The binder, an antibody Fv, covers a stretch of alanine-rich helix and the loop that follows it on an ANTAR domain-containing protein from Aurantimonas.

Target: MDQIQTQALEAVARASAAGSLLIVRQTAARIATANGISSEEHIDELARIIIGEGGRLGVAMEPGLREAIERLKSEGGGSSVAL

Starting design: VH: EVQLLQSGAELVRPGALVKLSCKASGFTITRLVIHWVKQRPEQGLEWFGWIIPSVNITIYDPKFQGKASITADTSSNTAYLQLSSLTSEDTAVYYCAGVVLGRPDKQYWGQGTSVTVSS VL: DVLMTQTPLSLPVSLGDQASISCRSSQSLQMINGISLLEWYLQKPGQSPKLLIYKASNRVSGVPDRFSGSGSGTDFTLKISRVEAEDLGVYYCFQKMHEPFTFGGGTKLEIK

Here is the predicted structure of the unmutated complex.
Amino acid sequence: MDQIQTQALEAVARASAAGSLLIVRQTAARIATANGISSEEHIDELARIIIGEGGRLGVAMEPGLREAIERLKSEGGGSSVAL
Amino acid sequence: EVQLLQSGAELVRPGALVKLSCKASGFTITRLVIHWVKQRPEQGLEWFGWIIPSVNITIYDPKFQGKASITADTSSNTAYLQLSSLTSEDTAVYYCAGVVLGRPDKQYWGQGTSVTVSS
Amino acid sequence: DVLMTQTPLSLPVSLGDQASISCRSSQSLQMINGISLLEWYLQKPGQSPKLLIYKASNRVSGVPDRFSGSGSGTDFTLKISRVEAEDLGVYYCFQKMHEPFTFGGGTKLEIK
Repeated sequence: MDQIQTQALEAVARASAAGSLLIVRQTAARIATANGISSEEHIDELARIIIGEGGRLGVAMEPGLREAIERLKSEGGGSSVAL
Repeated sequence: EVQLLQSGAELVRPGALVKLSCKASGFTITRLVIHWVKQRPEQGLEWFGWIIPSVNITIYDPKFQGKASITADTSSNTAYLQLSSLTSEDTAVYYCAGVVLGRPDKQYWGQGTSVTVSS
Repeated sequence: DVLMTQTPLSLPVSLGDQASISCRSSQSLQMINGISLLEWYLQKPGQSPKLLIYKASNRVSGVPDRFSGSGSGTDFTLKISRVEAEDLGVYYCFQKMHEPFTFGGGTKLEIK
């Protein structure tokens, strides 16, 4: 509980500090994997925590990587999604 | 109204250790990210780390690992920079810069602290 | 580390001239939402750096509209349409996309 939630809050604060775009599902999945968790319900819980804190800290967020890639293609932009 | 006040100039010998302070007023440091920037005489700006006090995350440029220690004390609303094993290469002005979380346009720079390492 | 190359190193001007400063990065600074994490600072002698432009093209409140930032990805420009005495000093670009964050080498805007 506390360790995984702390890691989520840290990821959001870091994105807020840098002004970078946070990919919600990817971030939740990465934290879950780093803690030996593959449960969809845990990933969903982390995603909710990330969305809530991201809103509080004014972070631009995308729900998932697929949506982020589609936006990049339509805008003709470079790479630059932090993984 | 928001201000970062840095500690006074330091004249120290090689091999010494110095601890610089950066006190925030008008704003709690838990709403800021604090960057540290070095400027050697007649040289440009060099970023070497930041701290996010709200989550106690500190990130360093690898070149400054072991040289610099960045901390924050939320109870005194102060960030600190400790420099160890000082050499002439550490002679510089050191700035702290606070940026409001989520507002990259809202920045507050300290006045800089001059550190001179002299034999 | 991302290398930030500024040109020119020194830019002598007469008051009222247009000035143009280039900053090029060794890696893209553009996020997938199209925004480039590139900032411009002015440092006047004896003073702390002052933020002028953030996210490549956004002027900070209080910065005169004669300052404009443009570019995306790896190629960025700061323009000053009519240089005034208060604009003299050293200009730095700074990237916040890739850690460690890095400054350009600086461009000194000075009187001819």

Binder residues are marked HC (heavy chain) or LC (light chain), and unmarked residues belong to the target. Numbering runs sequentially along each chain, not by an antibody scheme. All structures and changes in binding come from computation, not experiment. Each step modifies the best design so far and is compared with it.

## Step 1: LC 37

What does L to F at position 37, in the first LC loop, do?

Prediction: Binding is impaired, and leucine stays. It rests against G19, whereas the phenylalanine variant has no reliable pose. The ring may be too bulky here.

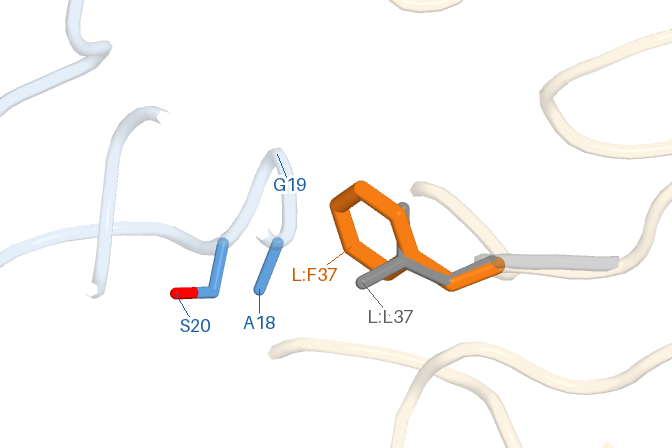
LC L to F at position 37, overlaid on the earlier pose near A18, G19 and S20, with the old side chain gray, the new orange and target residues blue. The close-ups each come from a single predicted structure, whose polar contacts are dashed; a bond that most other predictions lack is treated as absent in the text.

## Step 2: LC 31

How does M to E at position 31, in the same loop, fare?

Prediction: It ranks higher and is kept. Glutamate preserves methionine's packing against S20 and L21 and adds a hydrogen bond to the L21 backbone, probably anchoring the loop. Elsewhere, HC G102 gains a backbone-to-backbone bond with S16 and LC K96 meets A18, while LC L37 leaves G19.

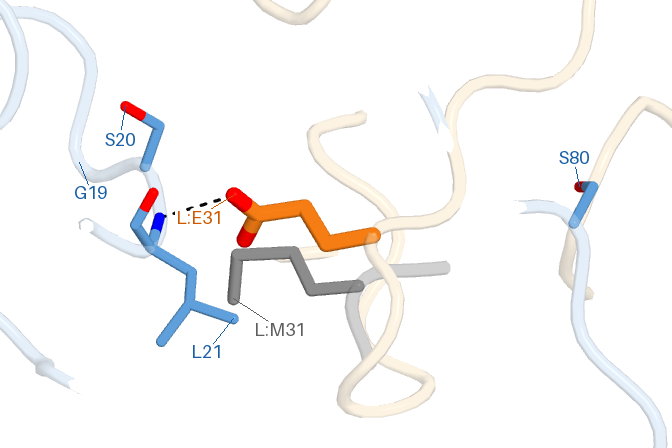
LC M to E at position 31, beside S20 and L21.

## Step 3: HC 33

Does V to T at position 33, in the first HC loop, matter?

Prediction: The effect is strongly negative, so valine stays. It packs against A17, and with threonine no dependable pose emerges. The two are similar in shape, which suggests that a hydroxyl is poorly tolerated against alanine's methyl group.

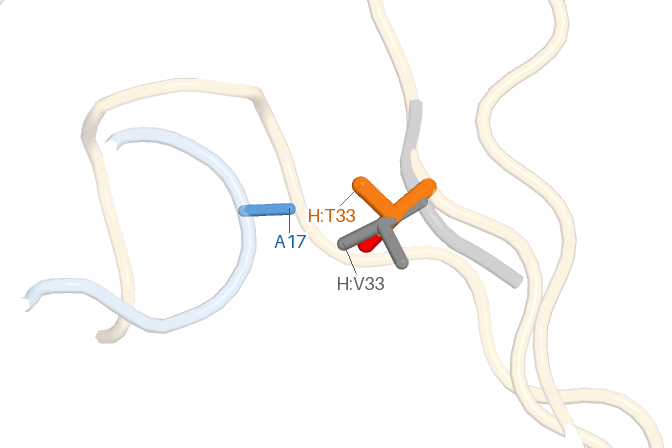
HC V to T at position 33, beside A17.

## Step 4: HC 59 and LC 31

What follows from I to R at position 59, in the second HC loop, with LC E to D at position 31?

Prediction: The pair improves binding, and both are carried forward. Isoleucine only grazes R14; arginine packs against it despite their like charges. The shorter aspartate loses the L21 bond and most contact with S20 and L21.

The pose shifts: HC W50 trades A18 for A13 and R14, HC V55 reaches L9, and HC I52 leaves R14 and A17. This repacking may explain the gain, but neither substitution can be credited from this step.

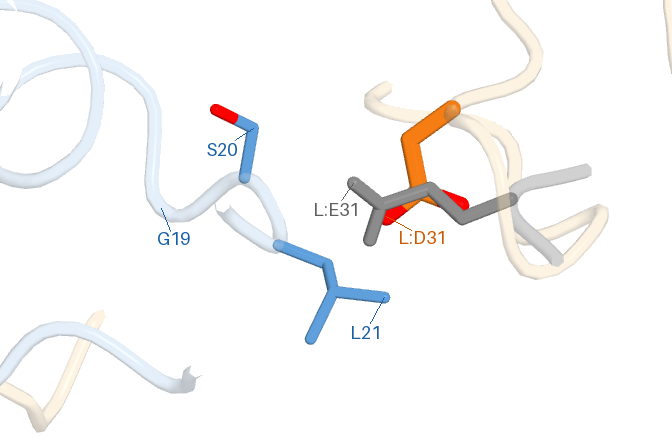
LC E to D at position 31, beside S20 and L21.

## Step 5: HC 59 and LC 96

What about HC R to I at position 59, with K to N at position 96 in the third LC loop?

Prediction: This ranks far lower, and both are dropped. Arginine lies against R14 and lysine against A18, but the variant cannot be placed with confidence. Either shorter side chain could be responsible.

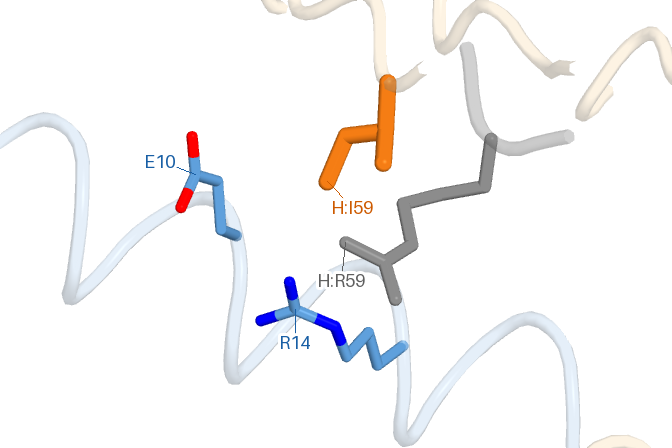
HC R to I at position 59, near E10 and R14.

## Step 6: HC 54

How does S to D at position 54, in the second HC loop, affect binding?

Prediction: The substitution is helpful and is kept. Serine merely brushes L57, whereas aspartate forms a salt bridge and a backbone hydrogen bond with R56. HC R31 also bonds to the R56 backbone, though HC R59 loses its packing on R14. Pairing opposite charges is the likely benefit.

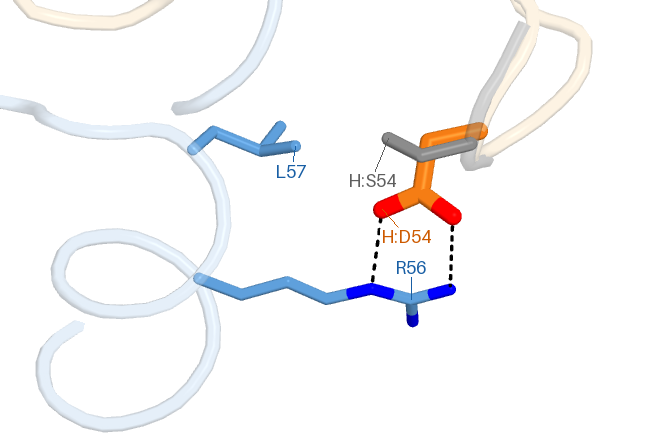
HC S to D at position 54, beside R56 and L57.

## Step 7: HC 102

What happens with G to S at position 102, in the third HC loop?

Prediction: The design binds much worse, so glycine stays. Glycine hardly reaches L57 and G58, while serine packs against G58. That added contact does not explain the loss; perhaps the loop needs glycine's backbone freedom.

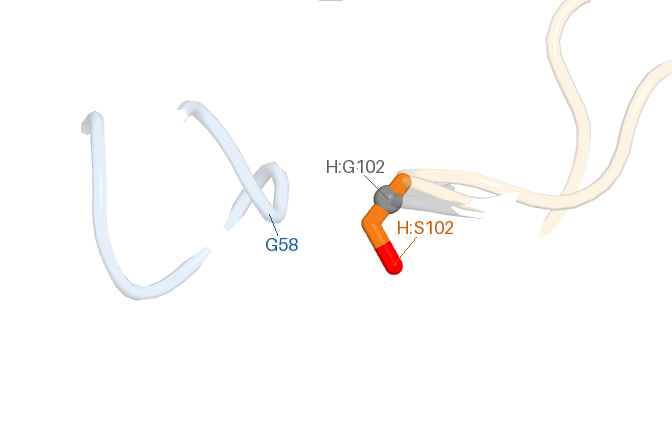
HC G to S at position 102, beside G58.

## Step 8: LC 99 and 101

In the third LC loop, what do E to D at position 99 and F to L at position 101 do together?

Prediction: They are very harmful, and neither is kept. Aspartate retains glutamate's packing on R14 and adds a salt bridge, but leucine loses phenylalanine's contacts with A17 and A18. The lost packing is the likelier cause, though this step cannot separate the two.

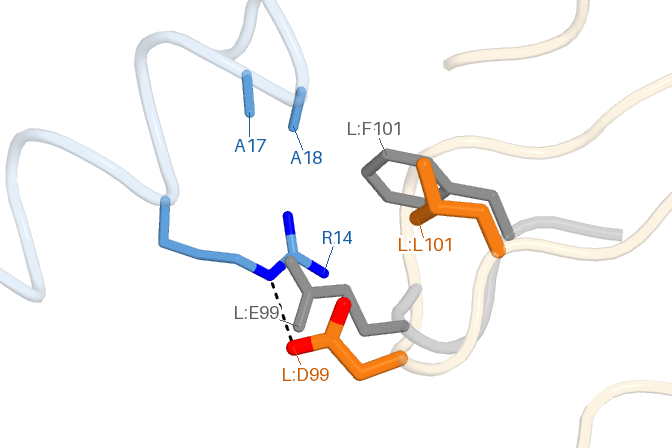
LC E to D at position 99 and F to L at position 101, near R14, A17 and A18.

## Step 9: HC 52

Where does I to E at position 52, in the second HC loop, rank?

Prediction: Far lower, so isoleucine remains. It packs against A13 and L57, and the glutamate variant finds no convincing pose. A charge is probably costly between these nonpolar side chains.

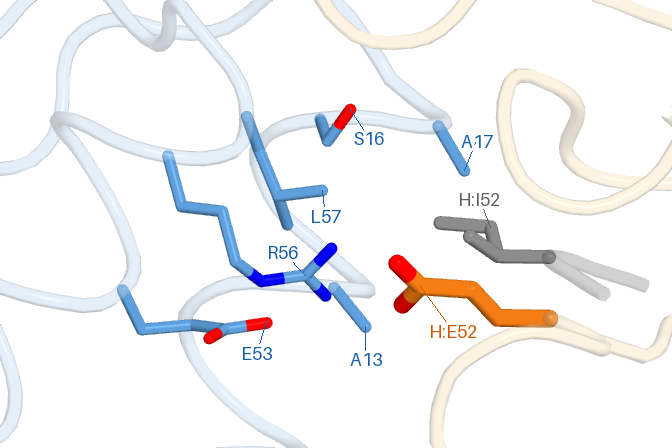
HC I to E at position 52, near A13 and L57.

## Step 10: HC 101

What is the effect of L to S at position 101, in the third HC loop?

Prediction: Binding is greatly impaired, and leucine is retained. It packs against L57, while serine only skims S16 and L57, and the bond from HC R31 to R56 disappears. Serine seems too small and polar to cover the target's leucine.

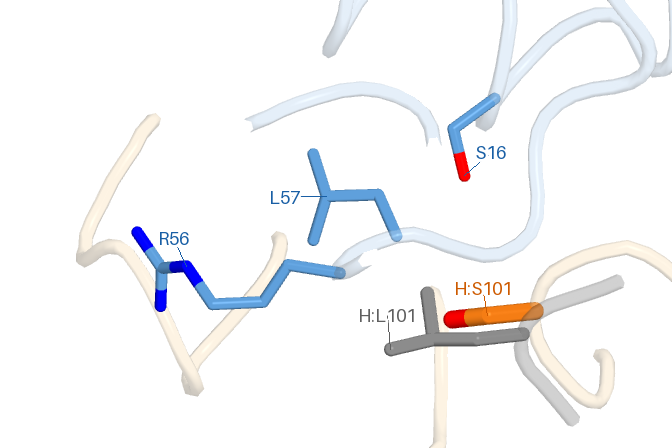
HC L to S at position 101, near S16, R56 and L57.

## Step 11: LC 31

How does LC D to E at position 31 fare?

Prediction: The design binds better, and glutamate is kept. Aspartate scarcely contacts S20 and L21; one more methylene restores both the packing and the L21 backbone bond. This suggests that the gain in step 4 came from HC R59, despite the aspartate.

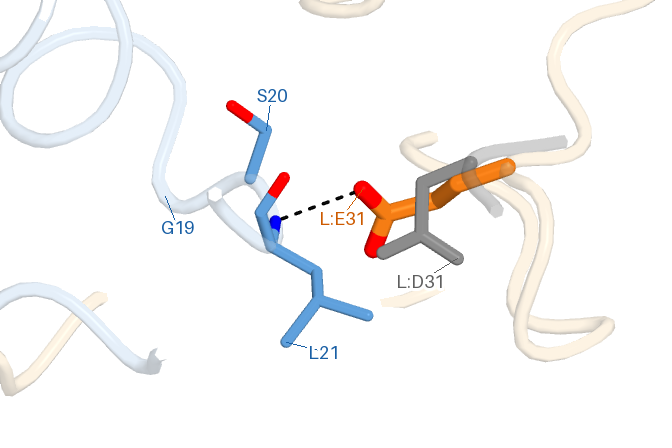
LC D to E at position 31, beside S20 and L21.

## Step 12: LC 101

What does LC F to L at position 101 do alone?

Prediction: Its effect is strongly negative, so phenylalanine stays. The ring lies against A17 and A18, while leucine makes no lasting target contact. Hydrophobicity without reach appears insufficient, and this substitution could account for the loss in step 8.

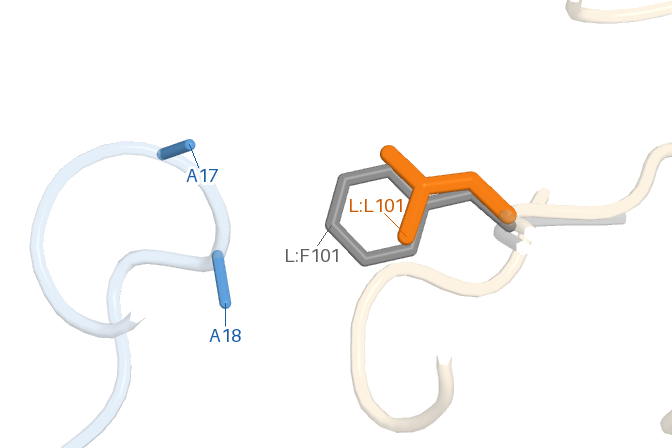
LC F to L at position 101, beside A17 and A18.

## Step 13: HC 107 and LC 99

What comes of Q to N at position 107, in the third HC loop, with LC E to D at position 99?

Prediction: The pair is harmless but ranks about the same, and is not kept. Neither residue at HC 107 steadily contacts the target. At LC 99, a glancing contact with R14 becomes a salt bridge, and LC M97 gains a backbone hydrogen bond to R14. These bonds bring no evident gain, possibly because they replace bonds to water.

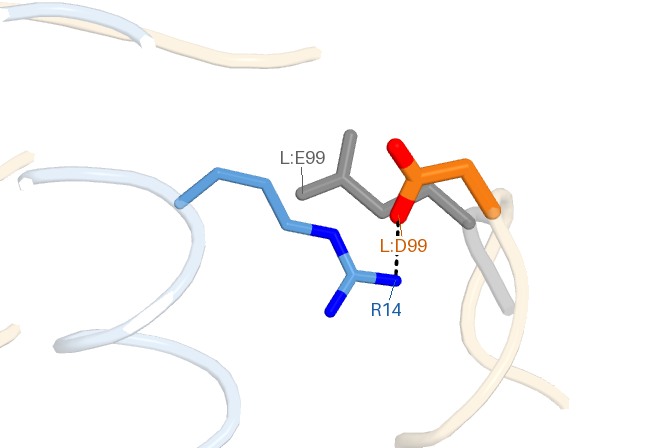
LC E to D at position 99 beside R14, with the old binder overlaid on the new pose.

## Step 14: HC 52

How does HC I to R at position 52 compare?

Prediction: It is very harmful, and isoleucine stays. Arginine gives up the packing on A13 and bonds to the G58 backbone. The pose shifts, breaking the links from HC R31 and HC D54 to R56. With step 9, this suggests the site suits a compact nonpolar residue better than either charge.

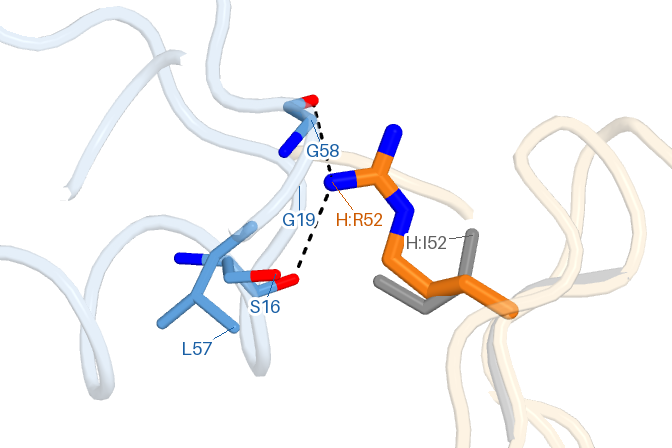
HC I to R at position 52 near L57 and G58, with the old binder overlaid on the new pose.

## Step 15: LC 31

What does LC E to S at position 31 do?

Prediction: It ranks far lower, so glutamate remains. No trustworthy pose is found. Serine, like aspartate, is probably too short to reproduce glutamate's packing on S20 and L21 and its backbone bond.

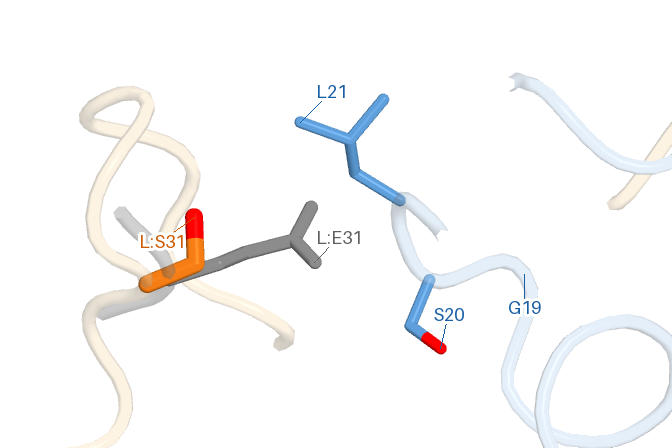
LC E to S at position 31, overlaid on the earlier pose near S20 and L21.

## Step 16: LC 37

How does LC L to V at position 37 fare?

Prediction: The design binds worse, and leucine stays. It now packs against S20, whereas valine just brushes A18. Since phenylalanine also ranks lower, leucine's intermediate size may fit best.

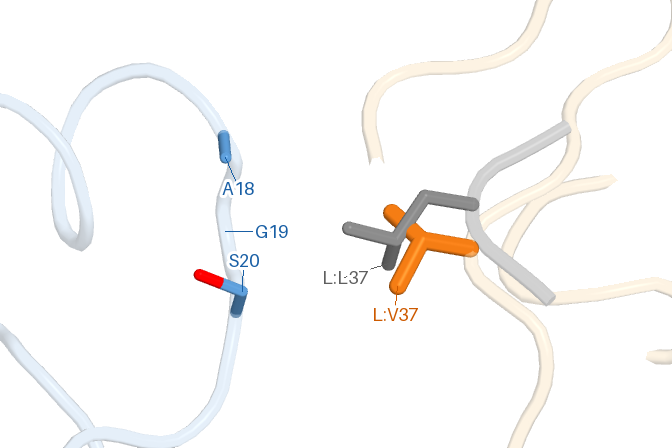
LC L to V at position 37, near A18, G19 and S20.

## What the target wants

The best design overall comes from step 11. It carries HC S to D at position 54, HC I to R at position 59 and LC M to E at position 31. Its interface is confidently modelled, and it is predicted to bind far better than the start.

Final design: VH: EVQLLQSGAELVRPGALVKLSCKASGFTITRLVIHWVKQRPEQGLEWFGWIIPDVNITRYDPKFQGKASITADTSSNTAYLQLSSLTSEDTAVYYCAGVVLGRPDKQYWGQGTSVTVSS VL: DVLMTQTPLSLPVSLGDQASISCRSSQSLQEINGISLLEWYLQKPGQSPKLLIYKASNRVSGVPDRFSGSGSGTDFTLKISRVEAEDLGVYYCFQKMHEPFTFGGGTKLEIK

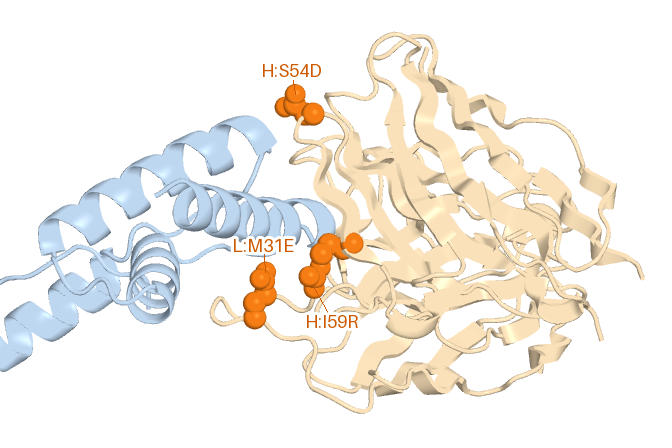
The final complex, with the target pale blue, the binder pale orange and side chains that differ from the start as orange spheres.

The predictions favor a nonpolar core: HC V33 on A17, HC I52 on A13, HC L101 on L57 and the LC F101 ring over A17 and A18. HC W50, HC V55 and HC I57 also pack against the helix, but are untested.

Around that core, they favor aspartate at HC 54 to pair with R56, glutamate at LC 31 to reach the L21 backbone, leucine at LC 37 and glycine at HC 102. Arginine at HC 59, beside R14, also appears useful, though it is never tested alone.

They disfavor polar or charged substitutions in the core, shorter side chains at LC 31 and LC 101, and a larger or smaller one at LC 37. A new hydrogen bond or salt bridge does not ensure better predicted binding, especially when existing packing is lost.